# Mutating a minibinder against a Nocardia response regulator

Our target was a response regulator from Nocardia, possibly a single domain of it.

Target sequence: MNTHQLSITRAPQPPIPPSHPAPASRVLVVERHATTAEMALLVLAAAGYDALHAGSGAQALTLTPQWHPDLILLDILLPDLSGIDVCLRLCQTSSAPVMIVTAETEPAIIDLALTAGACDYLPKPFRTADLITRIGTRLGR

Starting minibinder: MDELFEEIEELRDEIDFLLSNPEGFDEEAIDDLQFEIFRLMYELEQLRDGGDDEEDKRRYRDYQKDLRFYLRALRRLAR

The two are predicted to dock like this:
Amino acid sequence: MNTHQLSITRAPQPPIPPSHPAPASRVLVVERHATTAEMALLVLAAAGYDALHAGSGAQALTLTPQWHPDLILLDILLPDLSGIDVCLRLCQTSSAPVMIVTAETEPAIIDLALTAGACDYLPKPFRTADLITRIGTRLGR
Amino acid sequence: MDELFEEIEELRDEIDFLLSNPEGFDEEAIDDLQFEIFRLMYELEQLRDGGDDEEDKRRYRDYQKDLRFYLRALRRLAR
């Protein structure tokens, strides 16, 4: 190699992406227990999602038209409203897929949520890899 | 009841060992520990929802704080 190469001929390296990438997909976490919600938010943030917590059905219905989530994780065991009614209203008023994540085990209740428009069901407790994979599938990843 | 608390204490010991030996774990081991944290958190939530004894509820909250701390520690080690 000689000095000619120092002037212009070195192949460019691809640029490193900026430290603030394009806006992350938004995930609304509807969960009555703050500690469980915090754990879900940690997992979602580590996977590159922007996550927000709603502690009740009423809060979920208020935040959804304001924040425009790309996906909603809904526990139907809510402190204030029927989880099936919340699921129905979210599916009717938002284009965001609604995924049920709940400890509820009664099959008829799960079937009602799916009939109301929920796109998926993940029982608690769940593996973090399974949660992230299902979210990616629903967001077309 | 004593079995649940023993499970939590054993999980803490296992995570402490892995944190002291970070080269000795893989992604599956981390995923398994995270699953156990979520499972135990769920069981503590059920006990808090079903109980009315304030001393028991405080004890459950303290264990939940421990589990949250360990989840954060495991996330720092994840790839």
């Amino acid at each position: 190699m000689n000095t000619h190469q120092l002037s212009i001929t070195r192949a460019p390296q691809p640029p490193i992406p900026p430290s603030h990438p394009a806006p992350a997909s938004r995930v609304l976490v509807v969960e009555r227990h703050a500690t469980t919600a915090e754990m879900a938010l940690l997992v979602l943030a580590a996977a590159g999602y922007d996550a927000l917590h709603a502690g009740s059905g009423a809060q979920a219905l208020t935040l959804t038209p304001q924040w425009h989530p790309d996906l909603i994780l809904l526990d139907i065991l809510l402190p204030d409203l029927s989880g099936i009614d919340v699921c129905l209203r979210l599916c009717q008023t938002s284009s965001a897929p609604v995924m049920i994540v709940t400890a509820e085990t009664e099959p008829a209740i799960i079937d009602l949520a799916l009939t109301a428009g929920a796109c998926d069901y993940l029982p608690k407790p769940f593996r973090t890899a399974d949660l992230i994979t299902r979210i990616g599938t629903r967001l077309g990843r | 009841m004593d079995e649940l608390f023993e499970e939590i204490e054993e999980l803490r010991d296992e995570i402490d060992f892995l944190l002291s030996n970070p080269e000795g774990f893989d992604e599956e081991a981390i995923d398994d520990l995270q699953f156990e944290i979520f499972r135990l958190m769920y069981e503590l939530e059920q006990l808090r929802d079903g109980g009315d004894d304030e001393e028991d509820k405080r004890r459950y909250r303290d264990y939940q704080k421990d589990l949250r701390f360990y989840l954060r520690a495991l996330r720092r080690l994840a790839r």

Every structure and outcome here was computed rather than measured, so take the effects as likely but unverified.

## The third helix, and the second helix near the target's Arg127

We began with binder Arg68 to Leu, which was predicted to be strongly beneficial and became the running best. Arg68, on the third helix, had lain against the target's Glu38 and formed a salt bridge with it. Leucine kept only the packing, and binder Asp49 also lost its bridge to target Arg32. Those losses hardly explain a gain, though with binder Arg72 already pairing with Glu38, the extra charge may have been unnecessary.

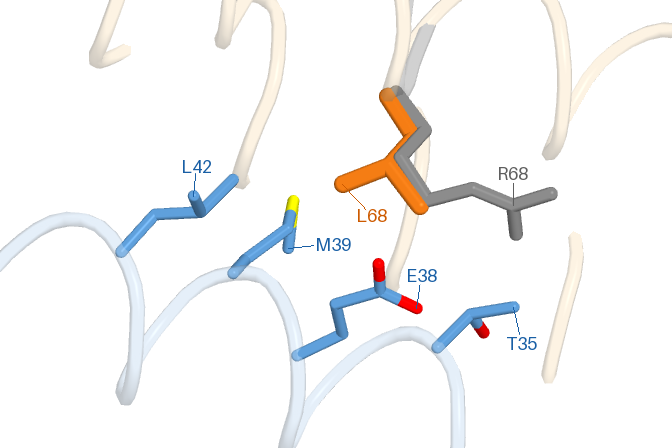
Arg68 to Leu near target Thr35, Glu38, Met39 and Leu42, with the old side chain gray, the new one orange and the target's residues blue. Throughout, dashed lines are the polar contacts of just the one model drawn; the description keeps to bonds found in a majority of the models.

Round two tried Asp31 to Gln on the binder's second helix. Computed binding went down, and the running best stood. The aspartate had formed a salt bridge with target Arg127, whereas the uncharged glutamine only grazed it.

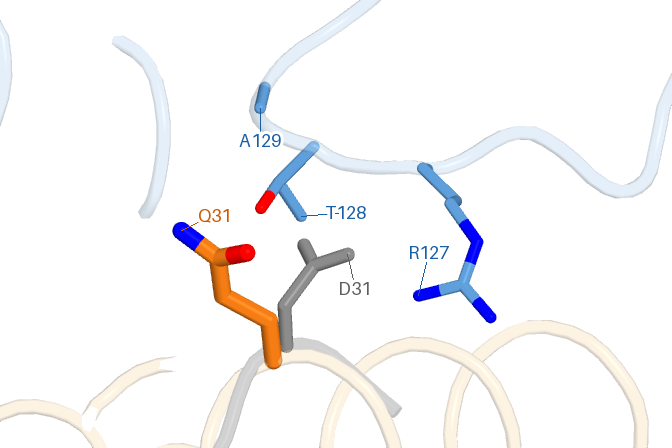
Asp31 to Gln beside target Arg127, Thr128 and Ala129.

Next came binder Asp31 to Pro, which was expected to hurt and was set aside. Again the bridge to target Arg127 disappeared. Binder Phe38 also left target Thr128, although binder Asp49 regained target Arg32. Proline can strain a helix, but the lost charge pair was the feature shared with the previous round.

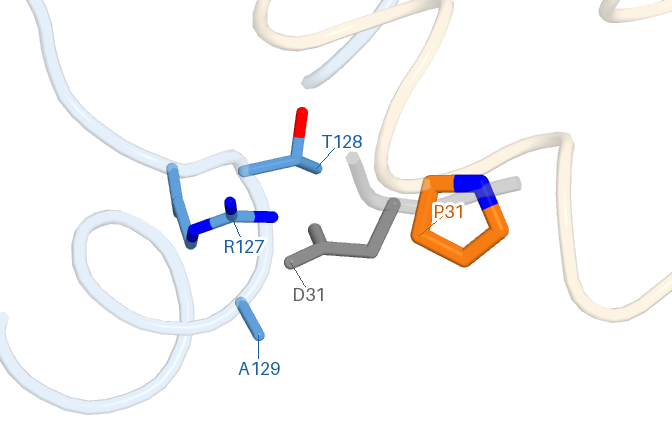
Asp31 to Pro beside target Arg127, Thr128 and Ala129.

Round four combined Leu68 to Trp, Leu71 to Trp and Arg72 to Tyr on the binder's third helix. The set was predicted to be severely deleterious, and we dropped it. The tryptophans reached more of the target, adding Met39 and Leu42 from position 68 and Val43 from position 71. But the tyrosine gave up the salt bridge to target Glu38, and binder Phe38 shifted from target Val43 and Thr128 toward Thr36 and Pro125. Perhaps the bulky rings crowded it out, though we could not blame any one mutation.

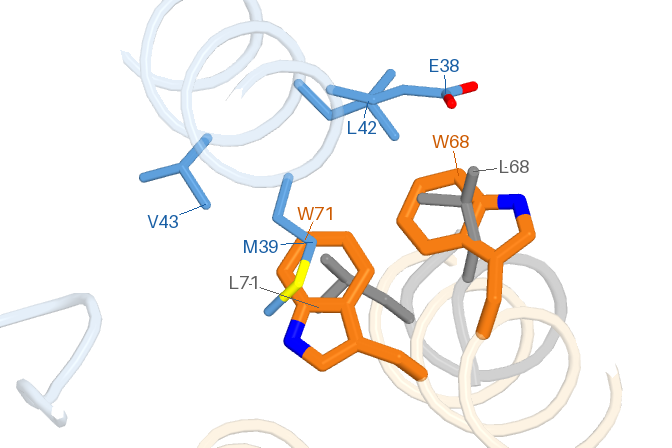
Leu68 to Trp and Leu71 to Trp near target Glu38, Met39, Leu42 and Val43.

With binder Asp31 to Val, computed binding fell, leaving the running best unchanged. Valine scarcely reached target Arg127, and binder Met41 lost touch with target Thr35. Glutamine, proline and valine had now fared alike, suggesting that in this setting nothing made up for the missing salt bridge.

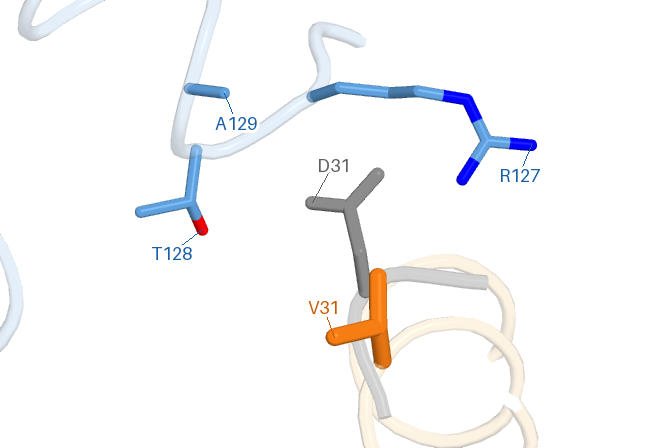
Asp31 to Val beside target Arg127, Thr128 and Ala129.

## Around the target's Thr35, and away from the interface

Round six paired binder Met41 to Phe with Arg72 to Lys, a combination predicted to be harmful and not kept. Phenylalanine retained the second-helix methionine's contacts with target Thr35 and Met39 and added Thr36. Lysine, like arginine, bridged to target Glu38 and lay against Leu42. Binder Tyr42 even gained target Met39 and Phe126, so the contacts offered no clear reason for the decline.

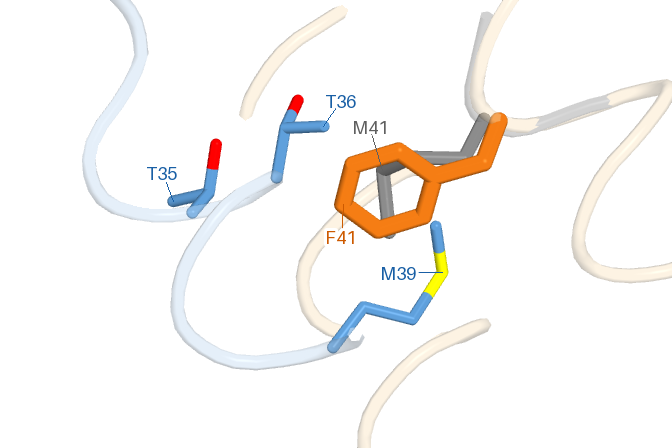
Met41 to Phe near target Thr35, Thr36 and Met39.

Then we had Glu54 to Pro and Phe69 to Asn, both on the binder's third helix. Together they were expected to help, and they entered the running best. Neither position held a steady contact with the target, before or after. Elsewhere, however, binder Asp49 recovered its bridge to target Arg32, and binder Gln64 settled against target Thr35. I would infer an indirect effect, perhaps on how the helix sat.

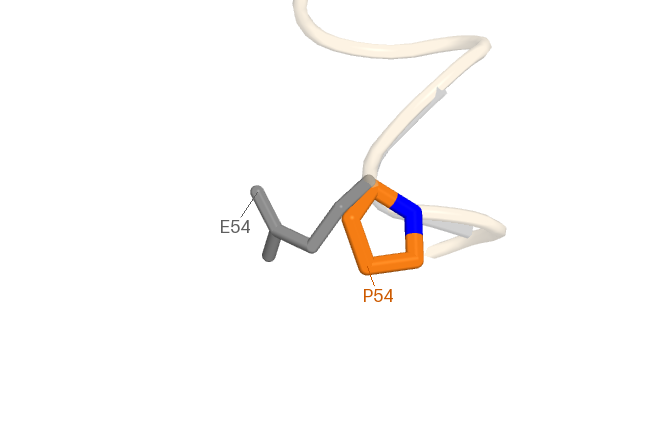
Glu54 to Pro, with no target residue close enough to be drawn.

Round eight brought binder Asp31 to Gln, Tyr42 to Asp and Gln64 to Leu. Computed binding dropped sharply, and the running best stayed. Asp31 had paired with target Arg127, Tyr42 had rested on target Ala103, and Gln64 had hydrogen-bonded to target Thr35. The variant could not be placed reliably on the target, so we had no new contacts to read, and this round alone could not single out a cause.

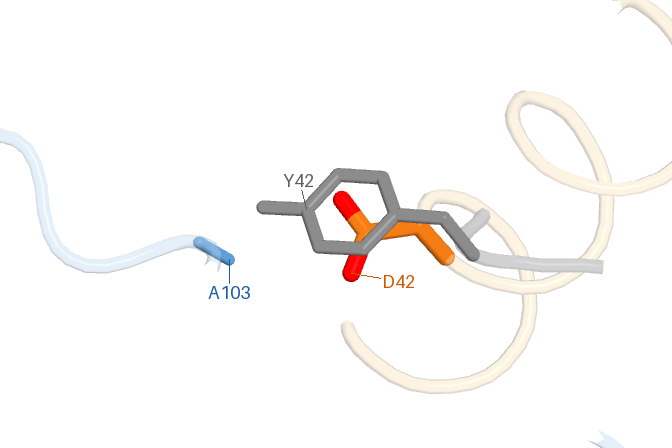
Tyr42 to Asp near target Ala103, with the variant laid onto the earlier design's pose.

## The target's Thr128 and its nonpolar helix face

In round nine, the binder received Asp31 to Gln, Leu71 to Val and Arg75 to Leu. This trio was predicted to be beneficial and became the running best. Gln31 traded the bridge to target Arg127 for hydrogen bonds to Thr128 and the backbone of Ala129, and binder Gln34 also bonded to Thr128. Val71 kept target Met39 but let go of Leu42. Where Arg75 had only brushed target Val43 and Ala46, leucine nestled against both and against Leu42, a natural match for that nonpolar patch. Binder Asp49 lost target Arg32 again.

Remember that Gln31 alone had been predicted to hurt. Its value may have depended on the surrounding changes, or the other mutations may have carried it.

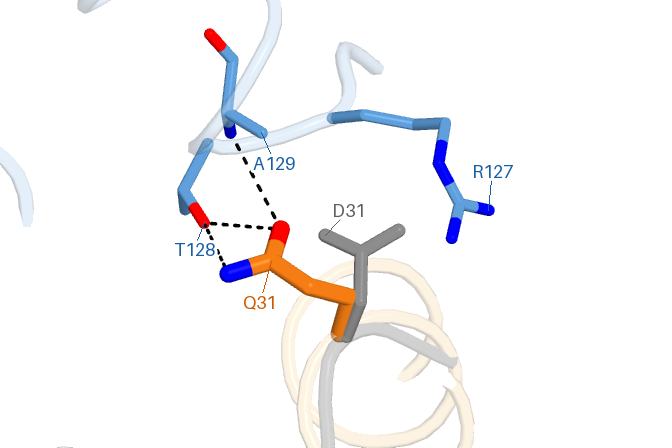
Asp31 to Gln beside target Arg127, Thr128 and Ala129.

Binder Met41 to Ala followed. It was predicted to be neutral, so methionine stayed. Alanine kept target Met39 but lost Thr35, and binder Asp49 lost its hydrogen bond to target His33. Meanwhile binder Gln34, Ile37 and Phe38 gained packing against target Thr128, Met39 and Ala40, respectively, which may have compensated.

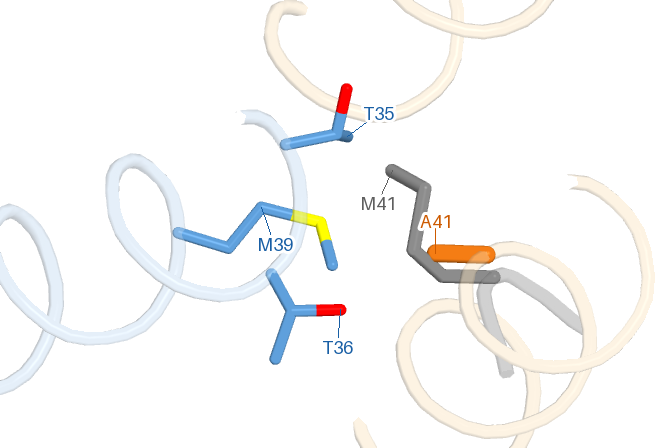
Met41 to Ala near target Thr35, Thr36 and Met39.

## Polar and aromatic contacts across both helices

Round eleven tested binder Gln64 to Leu alone. It was expected to hurt badly and was discarded. Glutamine had both touched and hydrogen-bonded to target Thr35; with leucine, which cannot make that bond, no dependable binding arrangement emerged. This pointed to an important polar contact, and suggested that the same mutation could have sufficed to cause round eight's drop.

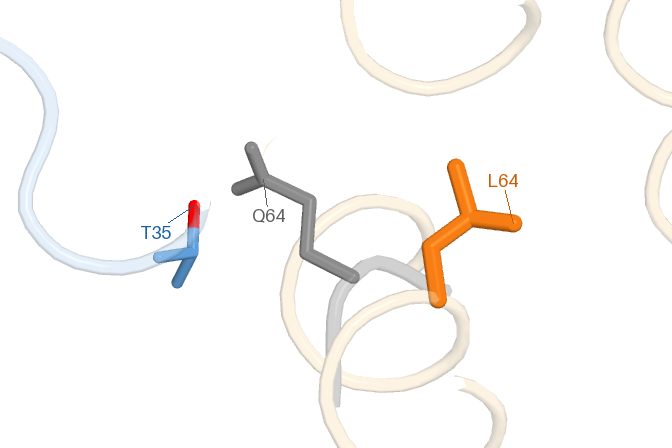
Gln64 to Leu near target Thr35, with the variant laid onto the earlier design's pose.

For binder Phe35 to Tyr, computed binding held about level, and the running best was unchanged. Either ring, projecting from the second helix, lay along the target's Pro125, Phe126 and Arg127 loop. Binder Gln34 gained packing on target Thr128, but the added hydroxyl found no hydrogen-bond partner on the target. Apparently the ring was what mattered.

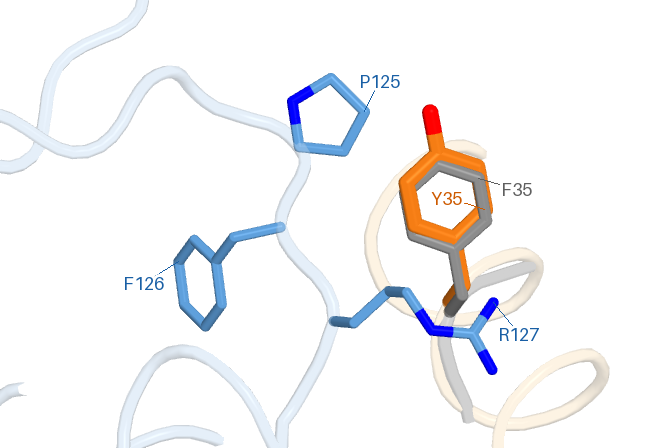
Phe35 to Tyr against target Pro125, Phe126 and Arg127.

Its neighbor came next: binder Gln34 to Ala was predicted to be deleterious, so we kept glutamine. The hydrogen bond to target Thr128 vanished, and alanine made no lasting contact. Notice that binder Gln31 also lost the backbone of target Ala129, and binder Leu75 lost target Val43. Gln34 therefore seemed to steady contacts beyond its own.

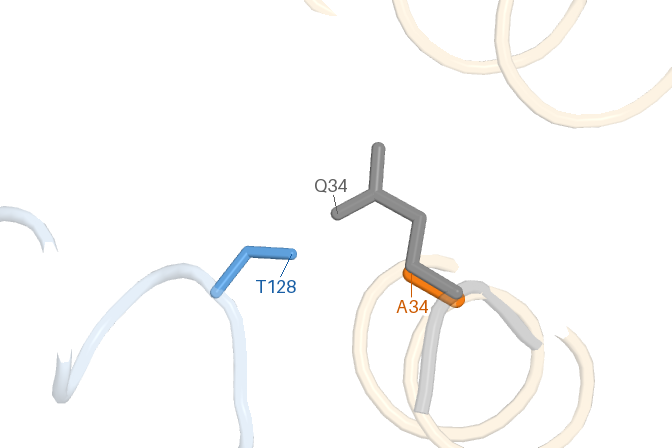
Gln34 to Ala near target Thr128.

## Around the target's Met39 and the neighboring loops

Round fourteen changed binder Val71 to Ile. Computed binding went up, giving a new running best. Both side chains rested on target Met39, so the visible gains lay elsewhere: binder Glu28 formed a salt bridge with target Arg127, binder Gln34 leaned on target Thr128, and binder Ile37 met target Met39. The slightly larger side chain may have seated the helices more snugly.

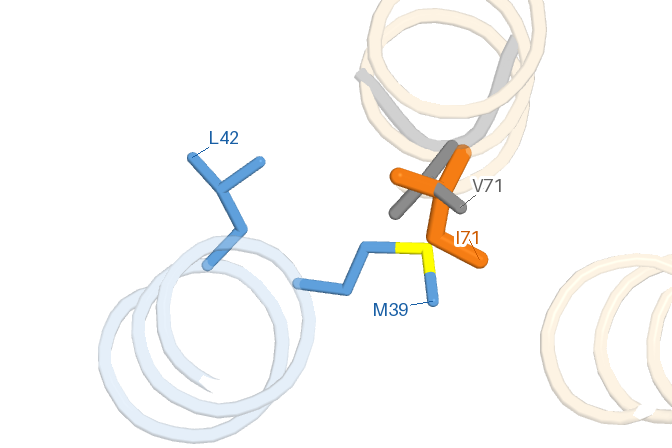
Val71 to Ile near target Met39 and Leu42.

Binder Phe35 to Tyr with Gln46 to Glu was predicted to be harmless but no help, and was not carried forward. Tyrosine again preserved the contacts with target Pro125, Phe126 and Arg127, while position 46, also on the second helix, had no steady partner either way. Binder Tyr42 moved from target Ala103 to Thr36, Lys124 and Pro125, and binder Ile37 left target Met39, apparently an even exchange.

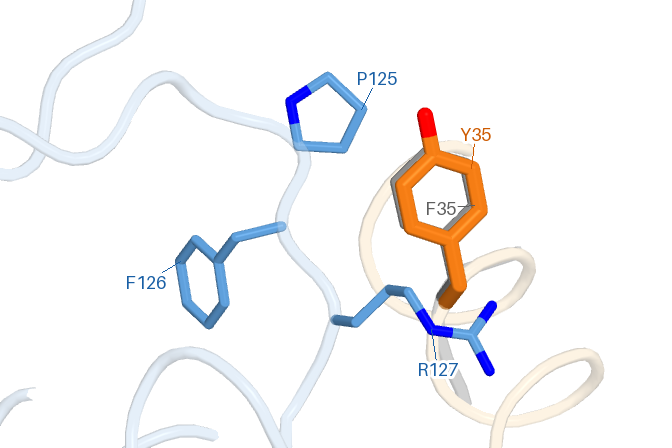
Phe35 to Tyr against target Pro125, Phe126 and Arg127.

Round sixteen joined binder Met41 to Ala with Gln46 to Glu. The predicted effect was neutral, and the running best remained. Alanine again kept target Met39 and lost Thr35, while glutamate only skimmed target Arg32. Binder Phe38 gained target Ala40, and binder Tyr42 exchanged target Ala103 for Thr36 and Lys124. Against that, binder Glu28 lost target Arg127 and binder Ile37 lost target Met39, so gains and losses seemed to cancel.

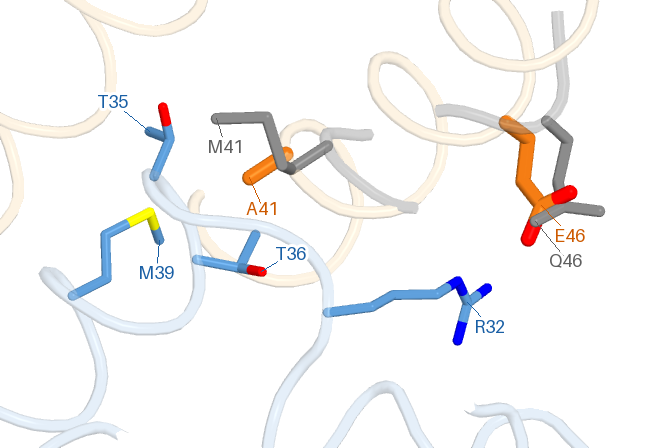
Met41 to Ala and Gln46 to Glu near target Arg32, Thr35, Thr36 and Met39.

## The whole interface

The overall best came from round fourteen. It carried Asp31 to Gln, Glu54 to Pro, Arg68 to Leu, Phe69 to Asn, Leu71 to Ile and Arg75 to Leu. It was predicted to bind far better than the start, with a confidently modelled interface.

Final minibinder: MDELFEEIEELRDEIDFLLSNPEGFDEEAIQDLQFEIFRLMYELEQLRDGGDDPEDKRRYRDYQKDLLNYIRALLRLAR

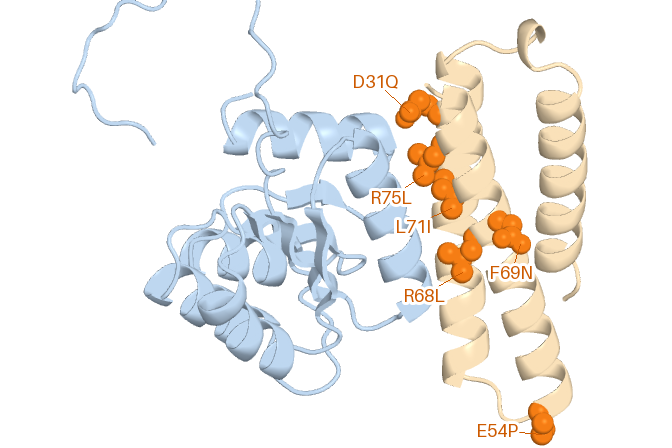
The whole final complex, with the target pale blue, the binder pale orange and the side chains that differ from the start as orange spheres.

So what did this target want? The predictions favored a nonpolar center, with binder Phe38 on target Met39, Val43, Phe126 and Thr128, and binder Leu68, Ile71 and Leu75 along the target's Met39, Leu42 and Val43 face. They favored an aromatic ring at binder position 35, either Phe or Tyr, against the target's Pro125 loop. Binder position 41 tolerated Met or Ala.

Around that center, they favored polar partners: above all binder Gln64 for target Thr35, then binder Gln34 for target Thr128, supported by binder Gln31 in the final setting. Binder Glu28 and Asp32 supplied negative charge for target Arg127, and binder Arg72 paired with target Glu38, though none of these was tested alone.

The predictions argued against replacing binder Gln64 with leucine, trimming Gln34 to alanine, loading positions 68, 71 and 72 together with large aromatics, or removing the charge at position 31 without new contacts to take its place.